Researcher: The target is the Activator of Hsp90 ATPase homologue 1/2-like C-terminal domain-containing protein from Kiloniella, possibly just one domain of it: MEQAEFTLVIERVFDAPREQVWKAWTDRDIRMQWLSPKDFSVRQDDGRICAGHEYKACMISSAGKESRYAGEYREVKEPEKLVFTHTWQNDTCGVPYIETLCTVLLEETVDGKTKMIFTQAGLRSADARRSHNGGWSECFDKLQAVV

The starting design is a nanobody: QVQLVESGGGLVQAGDSLRLSCAASGRTSSTSAMGWFRQALGKEREFVAVIRLGNGNTYYTDSVKGRFTISRDNAKNTVYLQMNSLKPEDTAVYYCARPEFLFKALADRPSRYDYWGQGTQVTVSS

Co-folded model of the target and the binder:
Amino acid sequence: MEQAEFTLVIERVFDAPREQVWKAWTDRDIRMQWLSPKDFSVRQDDGRICAGHEYKACMISSAGKESRYAGEYREVKEPEKLVFTHTWQNDTCGVPYIETLCTVLLEETVDGKTKMIFTQAGLRSADARRSHNGGWSECFDKLQAVV
Amino acid sequence: QVQLVESGGGLVQAGDSLRLSCAASGRTSSTSAMGWFRQALGKEREFVAVIRLGNGNTYYTDSVKGRFTISRDNAKNTVYLQMNSLKPEDTAVYYCARPEFLFKALADRPSRYDYWGQGTQVTVSS
């Protein structure tokens, strides 16, 4: 049977200049404030944001459940494009070890805000897309609060 | 390059008020925020208050809430710190500072501020 591929797309407008939203993605101290769903915290190795560099991260729920993931930065075009792979390293959302590709595109709006187009390609089911949509959307709510 | 110049410091008695000013000069560009830190003798530089220049939103350290007010005059590139009900514990050198971008969760970290004034002494006698 042919396996369907699902792509998640989230568009958001942030009330901040593009360079500020870019720094929120690329500065580790800032990223640790928002890059987890509501009621999760996150820690990441000290990974540099440059093409070819690998990263490992762990989200921790309020109940102490750890969700580990890892990947590689594929493209870093300051201040407009970040591309990285994302693979769950333990049972999270029922899709461990499946590599996906995440793309962040940042565009300036005419009123000086930032439009972000986030995509995650390579999800294997509509259920996975829906759960990742929820998780990423909660992250981006937090991103708006920190910029 | 940006220069920040504080003024308005001095010696006052407990309960008095002072108003500090911080004027930005030199090659300036739009800035997102300006704020105040203070450093008492033998202590680390600590956050006091910051204001976003675009919308006027303010943030304060807990020990000065209700007593200190930060305000802006964008036409003069100047920020003020009105300090009421001064206490001996407020004695410090007060520094004006400006970040490239203000992230509220990190507003109390001096390392996030790119430009600093020379400081003005405030001394509150008991």
């Amino acid at each position: 049977m042919e396996q369907a591929e699902f792509t998640l797309v989230i568009e958001r407008v942030f009330d901040a200049p593009r360079e500020q939203v870019w720094k929120a993605w690329t500065d580790r101290d800032i990223r640790m404030q928002w890059l987890s769903p509501k009621d999760f915290s996150v820690r990441q190795d000290d990974g540099r944001i440059c093409a070819g560099h690998e990263y490992k991260a762990c989200m921790i729920s309020s109940a102490g459940k750890e969700s580990r993931y890892a990947g590689e930065y594929r493209e870093v075009k300051e201040p407009e494009k970040l591309v990285f792979t994302h693979t769950w390293q333990n049972d999270t959302c029922g899709v461990p070890y499946i590599e996906t590709l995440c793309t962040v595109l940042l565009e300036e709006t005419v009123d000086g805000k930032t439009k972000m187009i986030f995509t995650q390609a390579g999800l294997r089911s509509a259920d996975a897309r829906r759960s990742h949509n929820g998780g990423w959307s909660e992250c981006f709510d937090k991103l708006q609060a920190v910029v | 390059q940006v220069q920040l110049v504080e003024s308005g410091g001095g010696l006052v008695q407990a309960g008095d008020s002072l108003r500090l000013s911080c004027a930005a000069s030199g090659r300036t560009s739009s800035t997102s925020a300006m704020g105040w830190f203070r450093q008492a003798l033998g202590k680390e530089r600590e956050f006091v208050a910051v204001i976003r220049l675009g919308n006027g939103n303010t943030y304060y350290t807990d020990s000065v809430k209700g007593r200190f007010t930060i305000s802006r005059d964008n036409a003069k590139n100047t920020v003020y710190l009105q300090m009421n009900s001064l206490k001996p514990e407020d004695t410090a050198v007060y520094y004006c500072a400006r970040p490239e971008f203000l992230f509220k969760a990190l507003a109390d970290r001096p390392s996030r501020y790119d430009y600093w004034g020379q400081g003005t002494q405030v001394t509150v006698s008991s």

Where do they meet?

Modeller: The structures and effects I describe are computed predictions, with no binding measurements behind them. Numbering is sequential along each chain, rather than by an antibody scheme. The site is mostly helical, taking in the target's Pro17 to Gln33 region and the end of its chain, Gln144 to Val147.

The nanobody binds through CDR3 in the model. Its Phe101 rests on the target's Pro17, Glu19 and Gln20, and its Leu102 backbone hydrogen-bonds to Gln20. Phe103 lies against the target's Gln20, Lys23, Ala24, Ile30 and Val147, Ala105 against Gln33, and Leu106 against Ile30. The nanobody's Arg109 forms a salt bridge with Asp29, while its Arg112 pairs with Asp27 and Asp29 but sits near the positive Lys23.

Researcher: Each mutant carries replacements in the nanobody and is compared with the parent, the best design so far. What does p.Ala105Val + p.Arg112Tyr do?

Modeller: Predicted binding is much weaker. No reliable pose emerges, so there are no new contacts to read. Tyrosine cannot keep the arginine's salt bridges to the target's Asp27 and Asp29, but that alone is not an established cause.

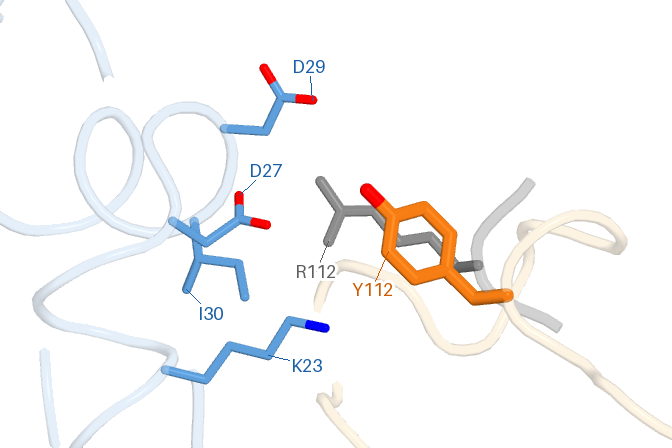
The site of p.Arg112Tyr with target Lys23, Asp27, Asp29 and Ile30; in close-ups the old side chain is gray, the new one orange and the target's residues blue. Throughout, dashed lines are the polar contacts of just the one model drawn; the text follows the consensus of the predictions, so the two can differ.

Researcher: And p.Ala105Val + p.Arg112Leu?

Modeller: This mutant is predicted to bind better and becomes the parent. Val105 keeps the contact with the target's Gln33 and also reaches Val146. Leu112 trades the salt bridges for nonpolar contact with the target's Ile30, and removes a positive charge near Lys23. The nanobody's Lys104 now lies against Val146 and hydrogen-bonds to the backbones of Val146 and Val147. Only position 112 differs from the previous mutant, so leucine suits this background better than tyrosine.

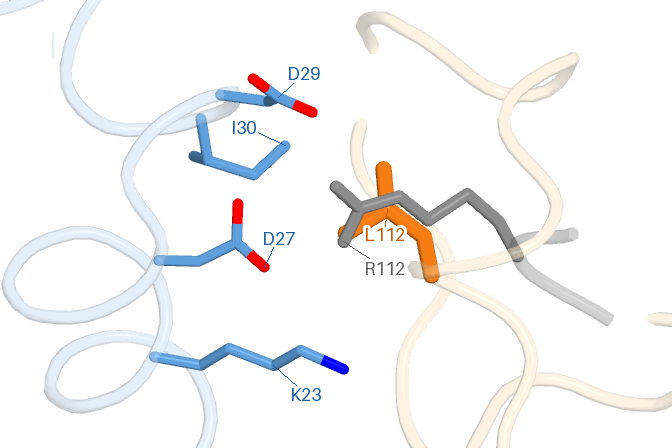
Close-up of p.Arg112Leu with target Lys23, Asp27, Asp29 and Ile30.

Researcher: What about p.Phe101Arg + p.Leu112Thr?

Modeller: It is predicted to bind far worse, and its placement becomes uncertain. In the parent, Phe101 covers the target's Pro17, Glu19 and Gln20, and Leu112 meets Ile30. Both replacements are more polar, so lost hydrophobic contact is a plausible cause.

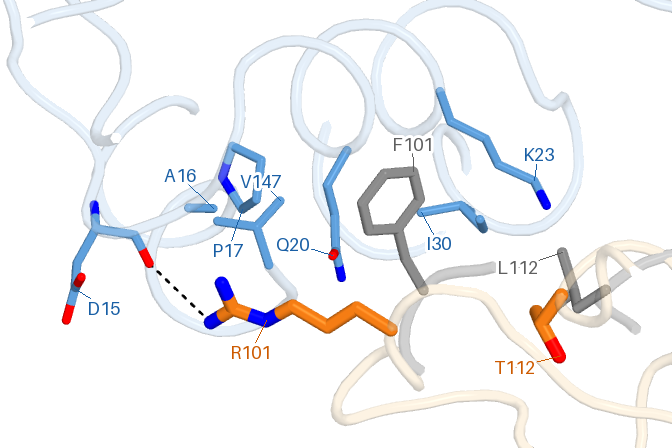
Close-up of p.Phe101Arg + p.Leu112Thr with target residues including Pro17, Gln20, Lys23 and Ile30.

Researcher: How does p.Asn57Lys + p.Leu112Ile fare?

Modeller: Much weaker binding is predicted, with no dependable pose. The nanobody's Asn57, in CDR2, has no steady contact to lose. Isoleucine branches closer to the backbone than leucine and might fit differently against the target's Ile30, but the contacts don't explain so large a drop.

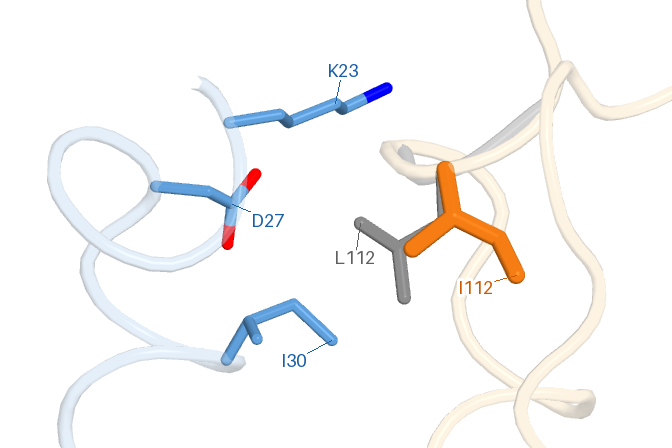
Close-up of p.Leu112Ile, laid onto the parent's pose, with target Lys23, Asp27 and Ile30.

Researcher: Suppose we take p.Phe101Ile + p.Phe103Ile.

Modeller: Predicted binding falls sharply, and the complex is no longer well defined. The parent's two rings span the target's surface from Pro17 to Ile30 and Val147. Isoleucine is hydrophobic too, so I infer that size or flat shape matters at one or both positions.

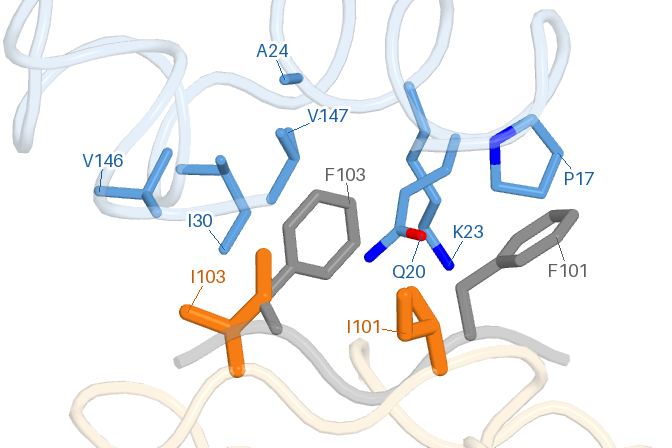
Close-up of p.Phe101Ile + p.Phe103Ile, laid onto the parent's pose, with target residues including Pro17, Gln20, Ala24, Ile30 and Val147.

Researcher: What happens with p.Phe101Leu + p.Asp114Tyr?

Modeller: The mutant is predicted to bind much worse. It has no trustworthy pose. It gives up both the ring beside the target's Pro17 and a salt bridge that the parent's Asp114, in CDR3, makes with the target's Lys23. Either loss could contribute.

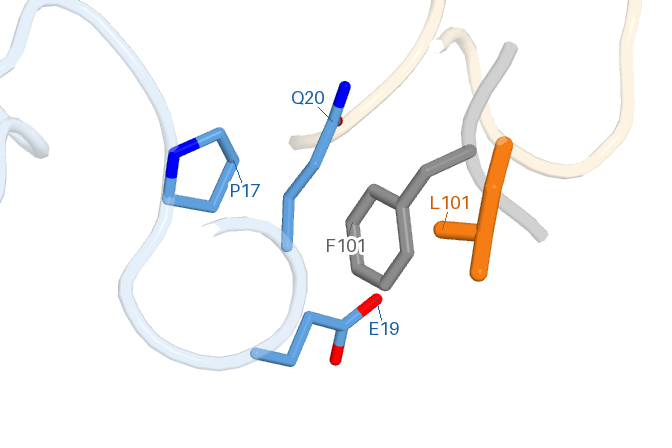
Close-up of p.Phe101Leu with target Pro17, Glu19 and Gln20.

Researcher: And p.Lys104Arg + p.Ala107Tyr?

Modeller: Predicted binding is stronger, and both replacements pass into the parent. Arg104 makes the same contacts as lysine with the target's Val146 and Val147, while CDR3 position 107 has no steady contact before or after. Elsewhere, the nanobody's Leu102 regains its backbone hydrogen bond to Gln20, and Leu112 loosens from Ile30. The loop may sit a little differently, but the contacts don't show which replacement helps.

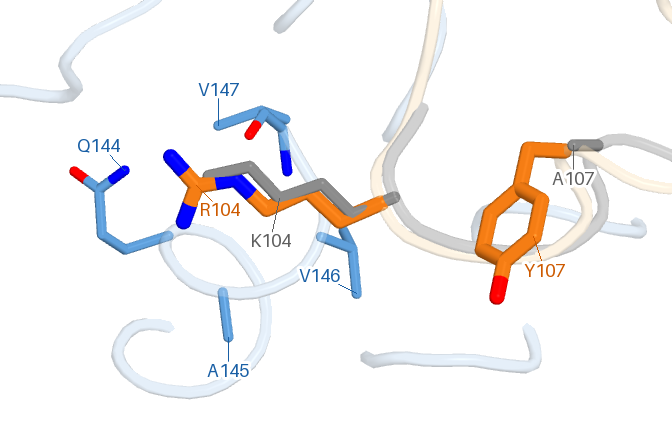
Close-up of p.Lys104Arg + p.Ala107Tyr with target Gln144, Ala145, Val146 and Val147.

Researcher: What is the result of p.Phe103Trp + p.Val105Tyr?

Modeller: Far weaker predicted binding. Trp103 keeps most of the phenylalanine's neighbours but loses the target's Val147, and Tyr105 keeps Val146 but loses Gln33. The nanobody's Arg104 no longer hydrogen-bonds to Val147, and its Leu106 leaves Asp29. A new salt bridge from its Glu100 to the target's Lys23 does not compensate. The bulkier side chains probably keep the loop from seating closely.

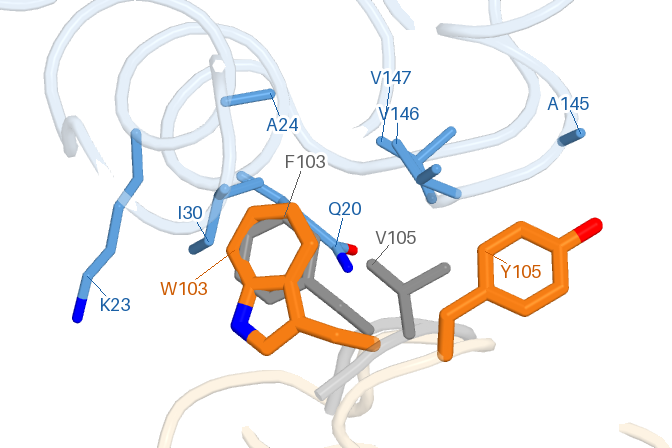
Close-up of p.Phe103Trp + p.Val105Tyr with target residues including Gln20, Ala24, Ile30, Val146 and Val147.

Researcher: How about p.Arg104Lys + p.Val105Ala?

Modeller: That is predicted to bind far worse. Ala105 still touches the target's Gln33 but no longer reaches Val146. Lys104 keeps its backbone bond with Val146, yet loses the packing there and the bond to Val147. Lysine made those contacts in an earlier parent that had Val105, so I suspect the valine helps hold this segment against the target.

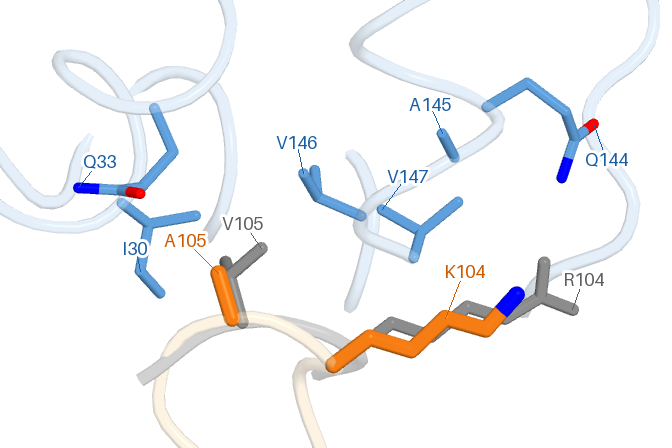
Close-up of p.Arg104Lys + p.Val105Ala with target residues including Gln33, Val146 and Val147.

Researcher: What does p.Leu102His + p.Arg104Phe give?

Modeller: Predicted binding is much weaker, without a credible pose. A phenylalanine side chain cannot donate a hydrogen bond, which may cost the link to the target's Val147 backbone. Leu102 bonds to the target's Gln20 through its backbone, which histidine could also do, so the effect of that replacement is unclear.

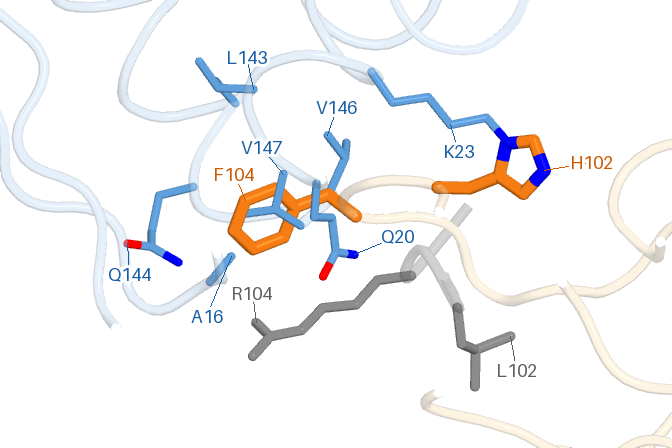
Close-up of p.Leu102His + p.Arg104Phe, laid onto the parent's pose, with target residues including Gln20, Gln144, Val146 and Val147.

Researcher: And p.Phe101Leu + p.Tyr107Trp?

Modeller: It is predicted to bind worse. Leu101 keeps the contacts with the target's Glu19 and Gln20 and adds Lys23, while position 107 still makes no steady contact. The contacts don't account for the decline. The pose survives Leu101 here, which hints that losing Asp114 mattered earlier, although the parent has changed since.

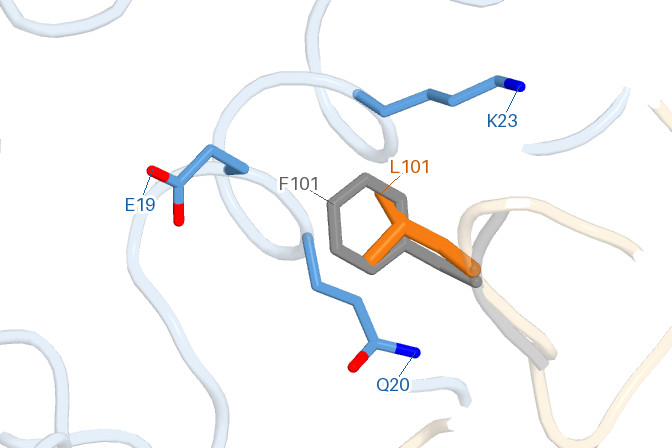
Close-up of p.Phe101Leu with target Glu19, Gln20 and Lys23.

Researcher: What comes of p.Thr31Asp + p.Arg104Asn?

Modeller: Weaker predicted binding. In CDR1, the parent's Thr31 rests on the target's Pro17, which Asp31 only grazes. Asn104 keeps the arginine's contacts and adds a hydrogen bond to the target's Ala145 backbone, so an extra bond does not guarantee a gain. Both replacements make the nanobody more negative, which might be unfavorable at a site with several acidic residues.

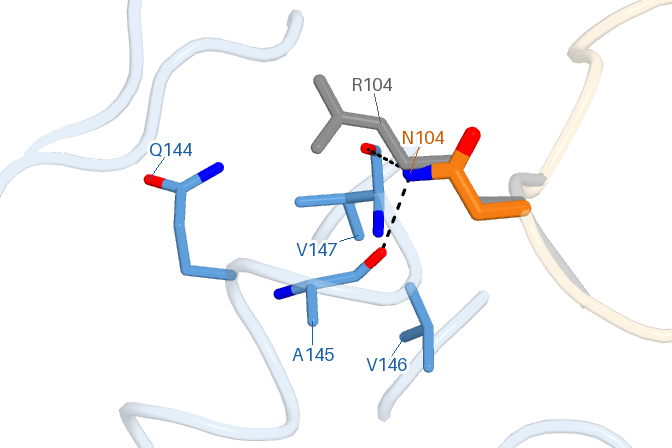
Close-up of p.Arg104Asn with target Gln144, Ala145, Val146 and Val147.

Researcher: How does p.Phe103Lys + p.Arg104Lys compare?

Modeller: The mutant is predicted to bind far worse, and it cannot be placed with confidence. An earlier parent accommodated Lys104, so position 103 is the likelier cause. A flexible, charged chain there would face the target's nonpolar Ala24, Ile30 and Val147, with the like charge of Lys23 nearby.

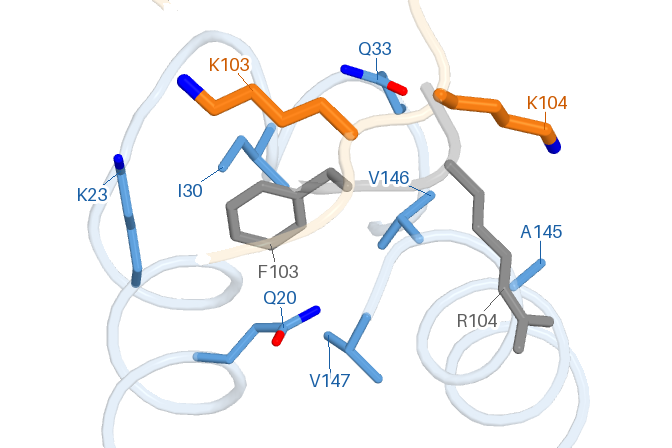
Close-up of p.Phe103Lys + p.Arg104Lys with target residues including Gln20, Lys23, Ile30, Val146 and Val147.

Researcher: What about p.Thr31Ser + p.Leu112Tyr?

Modeller: This one is predicted to bind better, and it takes over as the parent. Ser31 gives up the contact with the target's Pro17. Where Leu112 only brushes the target's Asp27 and Ile30, Tyr112 lies against Lys23, Asp27 and Ile30 and hydrogen-bonds to Asp27. A ring with a hydroxyl suits such a mixed surface, and probably supplies the gain. Yet the first mutant also had Tyr112. It differs from this one only at positions 31, 104 and 107, so the tyrosine's value seems to depend on that background.

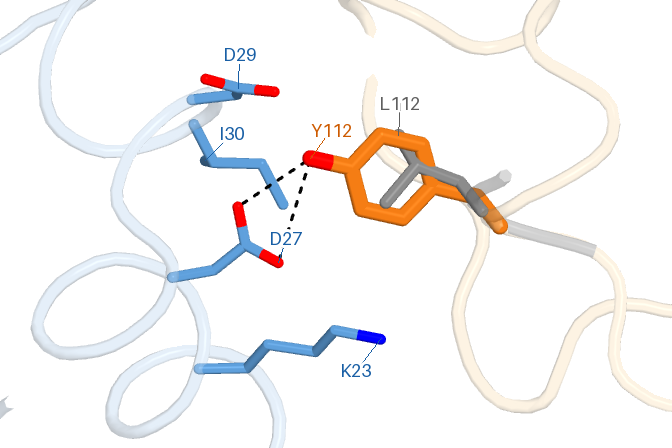
Close-up of p.Leu112Tyr with target Lys23, Asp27, Asp29 and Ile30.

Researcher: And p.Phe103Tyr + p.Leu106Asp?

Modeller: Predicted binding is far weaker, and no convincing pose remains. The parent's Leu106 lies on the target's Asp29 and Ile30, so aspartate would put a negative charge beside an acid and a hydrophobic side chain. Tyr103 adds a hydroxyl in largely nonpolar surroundings. Either could be responsible.

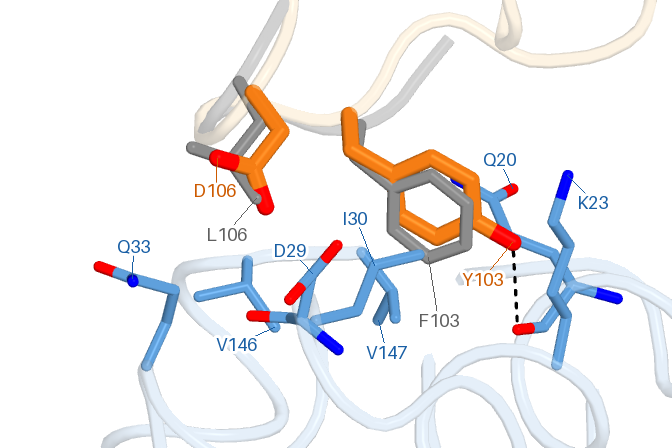
Close-up of p.Phe103Tyr + p.Leu106Asp with target residues including Gln20, Lys23, Asp29, Ile30 and Val147.

Researcher: Which design is best overall?

Modeller: The one carrying p.Thr31Ser + p.Lys104Arg + p.Ala105Val + p.Ala107Tyr + p.Arg112Tyr. It is predicted to bind far better than the starting design, with a confidently modelled interface.

Its sequence is: QVQLVESGGGLVQAGDSLRLSCAASGRTSSSSAMGWFRQALGKEREFVAVIRLGNGNTYYTDSVKGRFTISRDNAKNTVYLQMNSLKPEDTAVYYCARPEFLFRVLYDRPSYYDYWGQGTQVTVSS

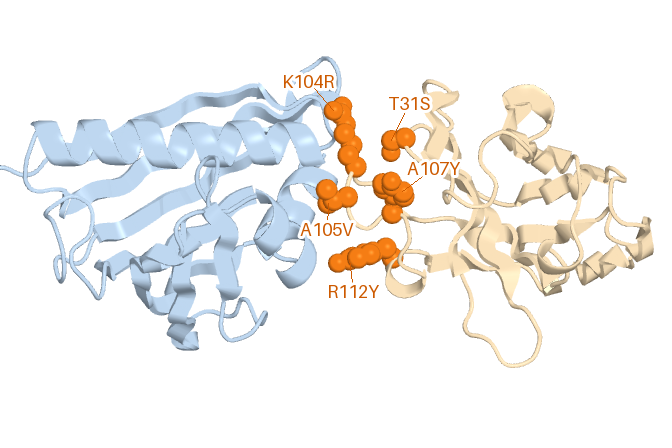
The whole final complex, with the target pale blue, the nanobody pale orange and the side chains that differ from the start as orange spheres.

Researcher: So what does this target want from a binder?

Modeller: The predictions favor a largely hydrophobic CDR3 with polar anchors around it, though paired replacements leave individual contributions uncertain. Keep the nanobody's Phe103 against the target's Ala24, Ile30 and Val147, and Phe101 over Pro17, Glu19 and Gln20. Val105 is a suitable size to meet the target's Gln33 and Val146, and Leu106 covers Ile30.

For the anchors, they favor the Leu102 backbone bonding to the target's Gln20, Arg104 bonding to the backbone of Val146 and Val147, and Arg109 pairing with Asp29. At position 112, tyrosine is preferred for reaching the target's Asp27 when Ser31, Arg104 and Tyr107 accompany it, and leucine in the starting background with Val105.

Avoid replacing either phenylalanine, putting charge at nanobody positions 103 or 106, shrinking or greatly enlarging Val105, or using a side chain at 104 that cannot donate a hydrogen bond. Be wary too of threonine or isoleucine at 112, and of removing Asp114, which can pair with the target's Lys23.